Designing a minibinder against a phage virion morphogenesis protein

A phenylalanine on one of the target's helices offers its ring to binder side chains from several directions. The target is a phage virion morphogenesis protein from Pseudomonadota, possibly a single domain of it, and the binder has 71 residues. All structures and binding effects here are computed, not measured in a laboratory.

Target sequence: MIDIQLHDRQVRAALQRLQQRLSDMTPVMSAIATALEAQVEKRFETATDPAGRPWKPLAPSTLSAWLDRGRGNRKKDGSLSKKGRERLASRKPLYDNGDLLGSLTSAANRTEARVGFGVPYAAFHEFGTSRMPRRGMLMGDPQARTLGEAARQAVLDTLREAIERAARGG

Starting binder: MSEEEKKKSKKAFKDMAELFEKNPDAGYMPKYLSPEDRKKFDAFMNVFLDPEHQKENMKLFEEFLKEEAKK

Folding the sequences together gives this model.
């Protein structure tokens, strides 16, 4: 599983305040894990990285090979059929039969919220190589292991709600 | 881990990196690979199925990825 840890100062400060008021942080950590999962799912839907930038589009050769694995996508002259054009329009980077997205998982305990992918090859997309473009899924800056801004805000919103609930229960 | 086991893991990492560099869109690999490339994919995935060596293999893989990023 490839996962990230929270290194944001505002997030850490909010967590510390909650820890002083709550005996068990597990429900809060679980809510954070759920929020992080939702952010990753949105990235696959929009084909964007955690910084909001579009993933590199699929190459024409990749699209052609994908179409040729199915039937009825091409006419006899080699041009796209209506079916082929519809399938092409629905094709997104990293979203194929859902094996990568389907391995998305999260975990939480009293001290941690984690999100990651159950397949180890996810790391090639998350970091890229010298010859392969990065299509980030988890981290805004993979060197610093930071969240993207939308995910950071979702975590802060979760924590604000938890602080408000603790104040009302108190 | 023996040196032979480490070599096997590093070969699997290299072979998988070459698959992705040949097919950089490969978030959907096993279903669409040639039989030859599927063997390389399966070998890579199998590295992580050994629970005794999983942590050491993850460390080796992270080191491999850092080196690939420098190239």

That phenylalanine is Phe124. With its target neighbours Pro120 and Tyr121, it forms a hydrophobic patch covered by the binder's three helices. A long binder loop after helix 1 reaches more polar ground. Each mutant is built on and compared with the current lead, initially the starting binder.

1. What do F20Q and G27W do? Prediction: They weaken binding greatly. The binder's Phe20, in helix 1, rests against the target's Tyr121, Phe124 and Met132, while loop residue Gly27 grazes Leu100, Tyr121 and His125. The mutant cannot be placed reliably. Glutamine may be too polar for this patch, or tryptophan too bulky for the loop.

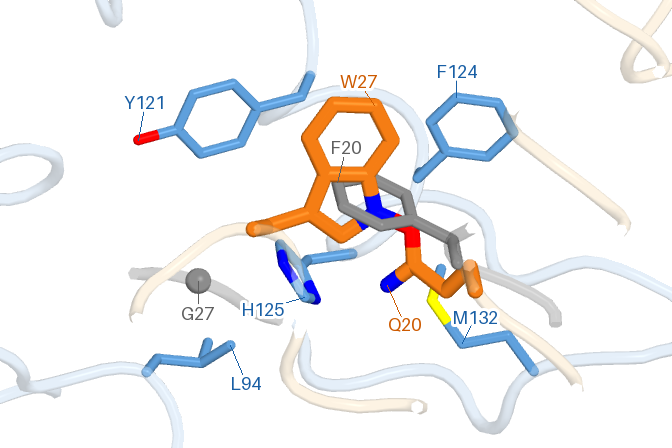
G27W and F20Q near the target's Tyr121, Phe124 and His125, with old side chains gray, new ones orange and target residues blue. These views use one predicted model apiece and draw its polar contacts as dashes; the discussion ignores those that don't recur across predictions.

2. How do F44E and M45L fare? Prediction: Binding weakens. Both binder residues lie in helix 2 and cover the target's Pro120 and Tyr121, with Phe44 also reaching Phe124 and Met45 reaching Val119. No dependable pose emerges. Burying glutamate's charge is a plausible cost, though leucine may contribute.

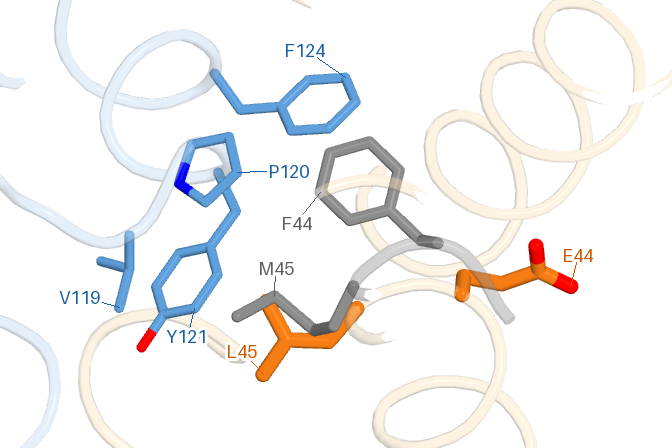
M45L and F44E beside the target's Pro120, Tyr121 and Phe124.

3. What follows from F20L and E21K? Prediction: The pair weakens binding. The binder's Glu21, early in the loop, hydrogen-bonds to the target's Thr129 and lies against Arg131. The new arrangement is uncertain, but lysine could repel that arginine, and branched leucine may fit the space left by Phe20 poorly.

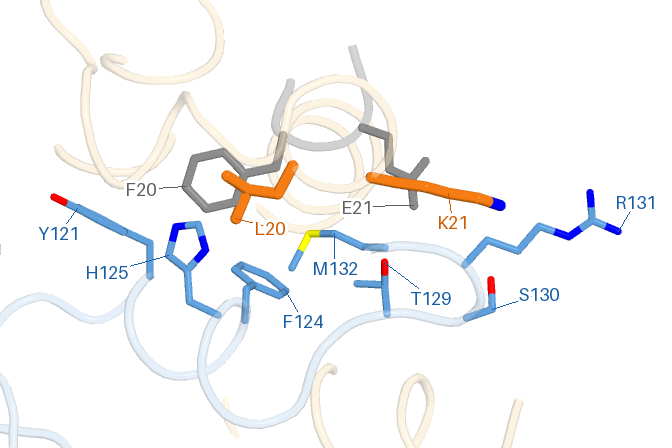
F20L and E21K with the target's Phe124, Thr129, Arg131 and Met132.

4. What about P24L and Y32Q? Prediction: Weaker binding results. In the binder's loop, Pro24 makes a backbone hydrogen bond to the target's Arg135, and Tyr32 leans on Arg69 and Asp96. With no trustworthy model of the mutant, lost proline rigidity and lost aromatic surface are only possible explanations.

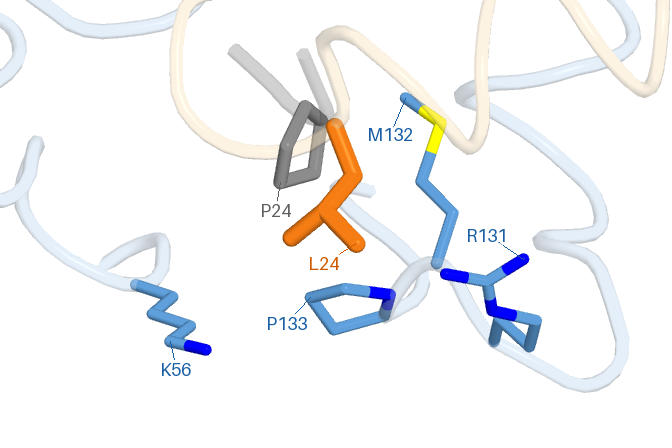
P24L near the target's Arg131, Met132 and Pro133.

5. How does binding respond to F20Y and D25E? Prediction: It weakens. Binder loop residue Asp25 forms a salt bridge with the target's Arg135 and hydrogen-bonds to Thr62 and the Ala59 backbone. The mutant's position is unresolved. Glutamate keeps the charge but may overreach, while tyrosine adds a hydroxyl to a largely nonpolar contact.

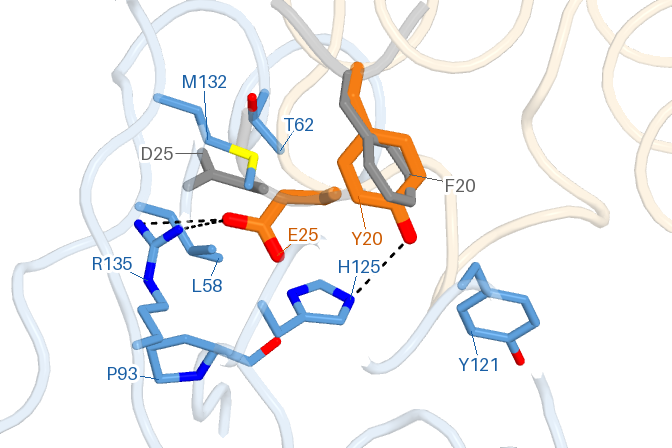
D25E and F20Y with the target's Thr62, Tyr121, Met132 and Arg135.

6. What happens with D25W and K31F? Prediction: Binding weakens sharply. Tryptophan cannot reproduce the salt bridge from the binder's Asp25, and phenylalanine replaces Lys31, a loop residue that only brushes the target's Asn97. No credible pose is found, and large rings may be ill suited to these polar surroundings.

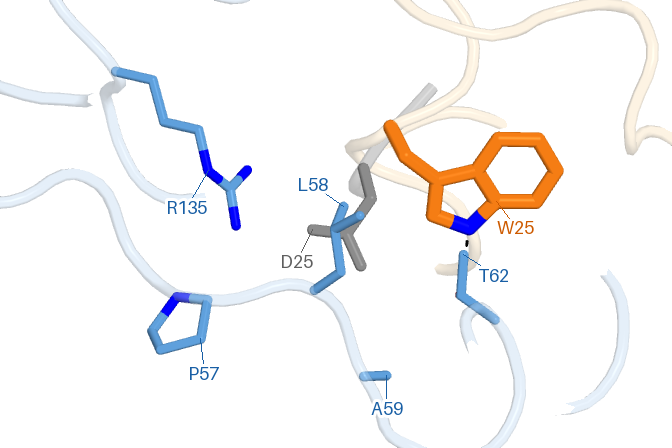
D25W near the target's Leu58, Thr62 and Arg135.

7. What do F20M and M29K do? Prediction: They strengthen binding greatly, and this mutant becomes the current lead. The binder's Met20 keeps the target's Phe124 and Met132, trading Tyr121 for His125. Loop position 29, previously without a lasting contact, now skims Asn97. The binder shifts: its Asp25 loses hydrogen bonds to Ala59 and Thr62 but pairs with Arg91, and its Leu65 reaches Ala123. This repositioning may explain the gain, but neither mutation is tested alone.

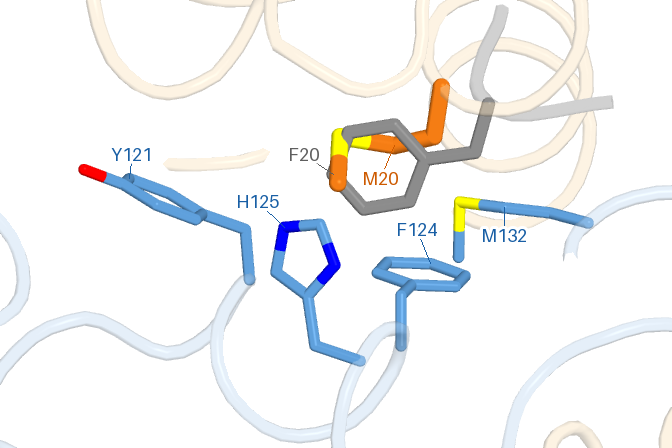
F20M among the target's Tyr121, Phe124, His125 and Met132.

8. How do A17I and E68N fare? Prediction: They weaken binding. In the binder's helix 1, Ile17 keeps alanine's contact with the target's Phe124 and adds Thr129. In helix 3, Asn68 is as peripheral as the glutamate was, passing close to Thr129. Further contacts appear elsewhere, so the contacts do not explain the decline.

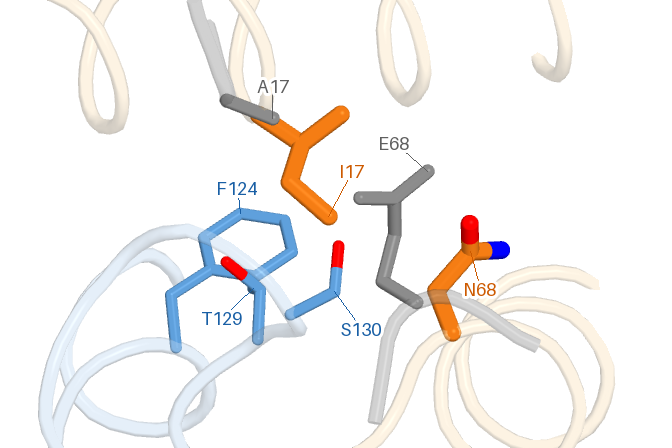
A17I and E68N beside the target's Phe124, Thr129 and Ser130.

9. What follows from M16F and M45D? Prediction: Binding is much weaker. The binder's Phe16, in helix 1, meets the target's Tyr121 and Phe124 just as methionine does, but Asp45 nearly loses the contact Met45 has with Pro120. A short, charged side chain probably covers proline poorly, although the rigid new ring could also cost something.

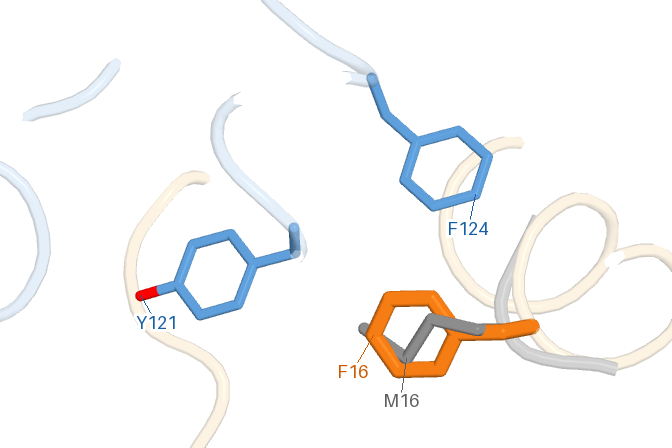
M16F against the target's Tyr121 and Phe124.

10. What about E21P and Y28E? Prediction: Binding strengthens markedly, making this mutant the current lead. The binder's Pro21 stays against the target's Arg131 but gives up the hydrogen bond to Thr129. Loop position 28 leaves Tyr121, and its glutamate nestles along Tyr95 to Leu100, hydrogen-bonding to the backbone from Asp96 through Leu100. Backbone amides where a helix begins suit a carboxylate, which may outweigh the nearby negative charge of Asp99. The binder's Lys29 now lies on Tyr121, and its Lys31 pairs with Asp96.

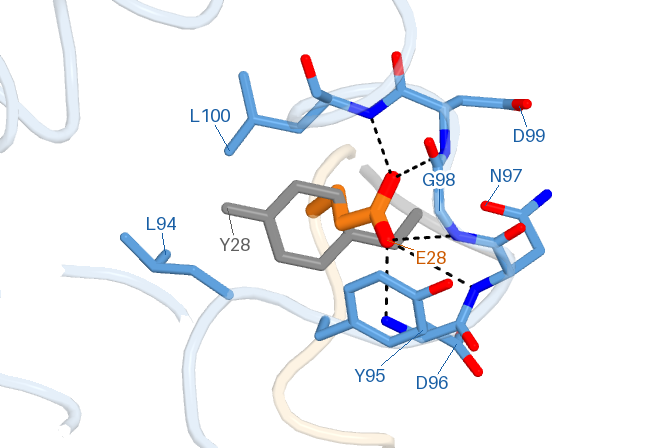
Y28E beside the target's stretch from Leu94 to Leu100.

11. How does binding respond to M20F and P21E? Prediction: It is essentially unchanged, and the current lead stays. The binder's Phe20 exchanges the target's His125 for Tyr121, while Glu21 hydrogen-bonds to Thr129 and forms a salt bridge with Arg131. Both are the starting residues, so the remaining mutations, Y28E and M29K, appear sufficient together for the advance so far.

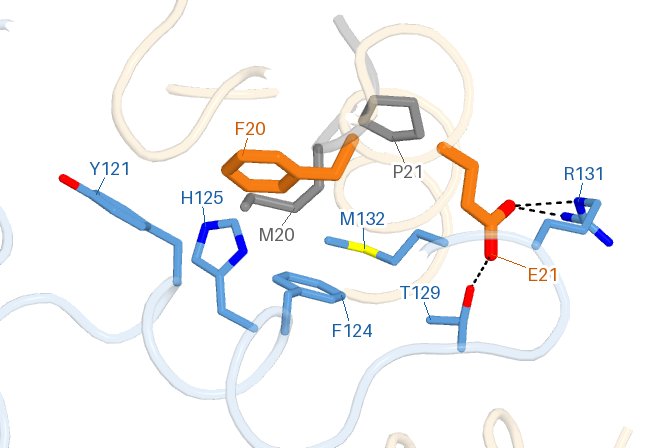
M20F and P21E with the target's Tyr121, Phe124, Thr129 and Arg131.

12. What happens with E28Y and K29S? Prediction: The pair weakens binding. The binder's Tyr28 merely grazes the target's Asn97, abandoning glutamate's hydrogen bonds. Ser29 loses lysine's salt bridge with Asp99 and its contact with Tyr121. The binder shifts, and its Lys31 parts from Asp96. This supports a joint role for Glu28 and Lys29 without separating them.

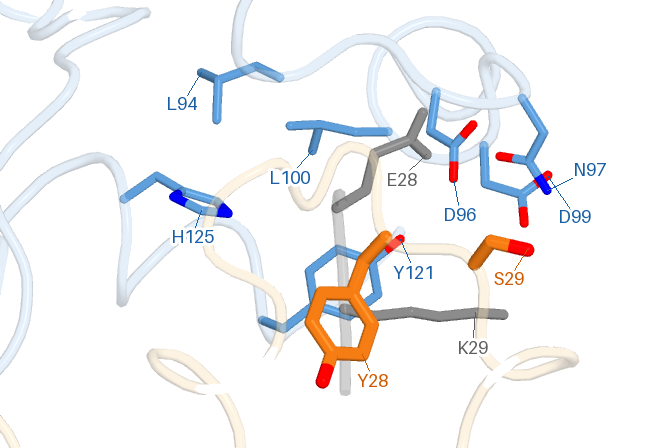
E28Y and K29S near the target's Asp96, Asn97, Asp99 and Tyr121.

13. What do M16W and L65I do? Prediction: They weaken binding severely. The binder's Met16 touches the target's Phe124, and Leu65, in helix 3, sits against Ala123, Phe124 and Phe127. The mutant has no reliable placement. Tryptophan's bulk or isoleucine's branching near the backbone could disturb this close fit.

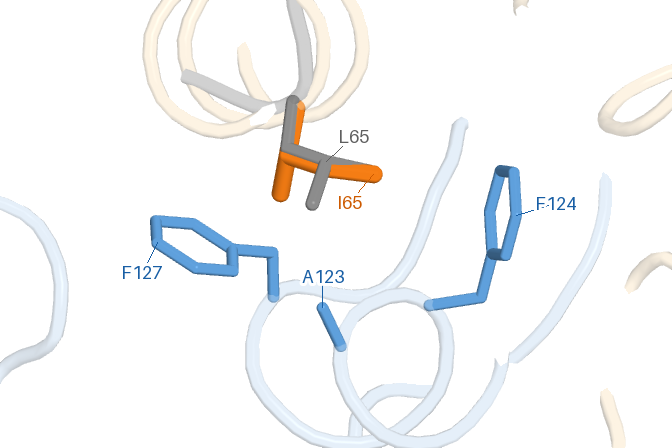
L65I, with the mutant laid onto the earlier design's pose, beside the target's Ala123, Phe124 and Phe127.

14. How do P21K and K31P fare? Prediction: A large weakening follows. The binder's Lys21 remains against the target's Arg131, bringing like charges together, and Pro31 loses lysine's salt bridge with Asp96. Proline may also reshape the loop, since the binder's Asp25 swaps Arg69 for Arg135. Either mutation could be responsible.

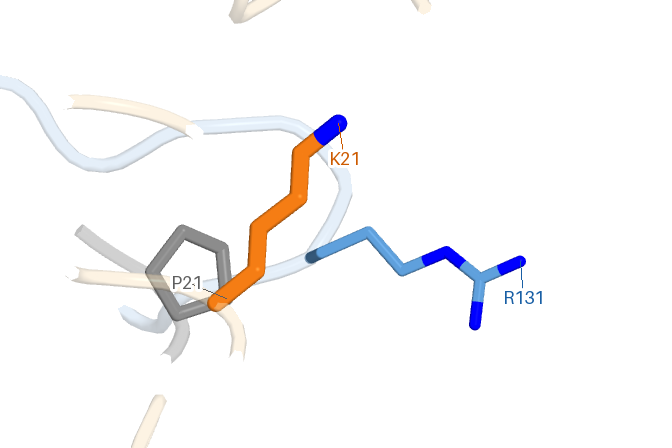
P21K next to the target's Arg131.

15. What follows from A17Q and K31H? Prediction: Binding weakens. The binder's Gln17 touches the target's Phe124 and adds Thr129, while His31 only brushes Asp96. Shorter and mostly uncharged, histidine is probably a poor substitute in that salt bridge, though enlarging position 17 may also matter.

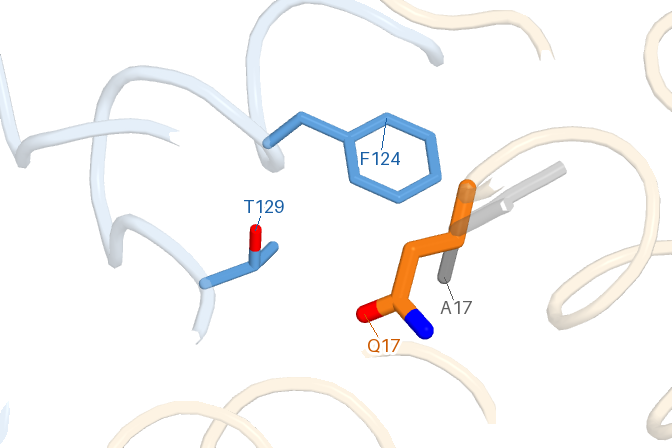
A17Q beside the target's Phe124 and Thr129.

The best design overall is mutant 10, which carries F20M, E21P, Y28E and M29K. It has a confidently modelled interface and is predicted to bind far more strongly than the starting binder.

Final binder: MSEEEKKKSKKAFKDMAELMPKNPDAGEKPKYLSPEDRKKFDAFMNVFLDPEHQKENMKLFEEFLKEEAKK

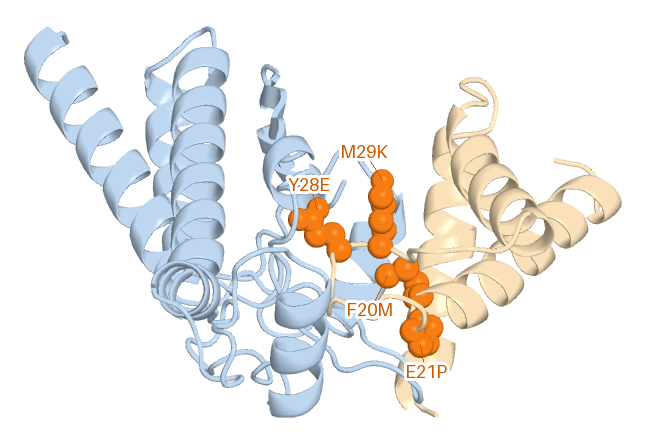
The whole final complex, with the target pale blue, the binder pale orange and side chains that differ from the start as orange spheres.

For this target, the predictions favor hydrophobic cover over Pro120, Tyr121, Ala123, Phe124 and Phe127, supplied by the binder's Met16, Ala17, Phe44, Met45, Phe48, Phe61, Leu65 and methionine or phenylalanine at 20. They also favor a polar binder loop: Glu28 against the target backbone from Asp96 to Leu100, Lys29 by Asp99 and Tyr121, Lys31 by Asp96, and Asp25 near an arginine. Proline or glutamate can serve at binder position 21, beside the target's Arg131.

Because the mutations come in pairs, the warnings are tentative. The predictions argue against acids at binder positions 44 and 45, lysine at 21, larger side chains at 16, 17, 25 and 27, and giving up the charges at 28, 29 and 31.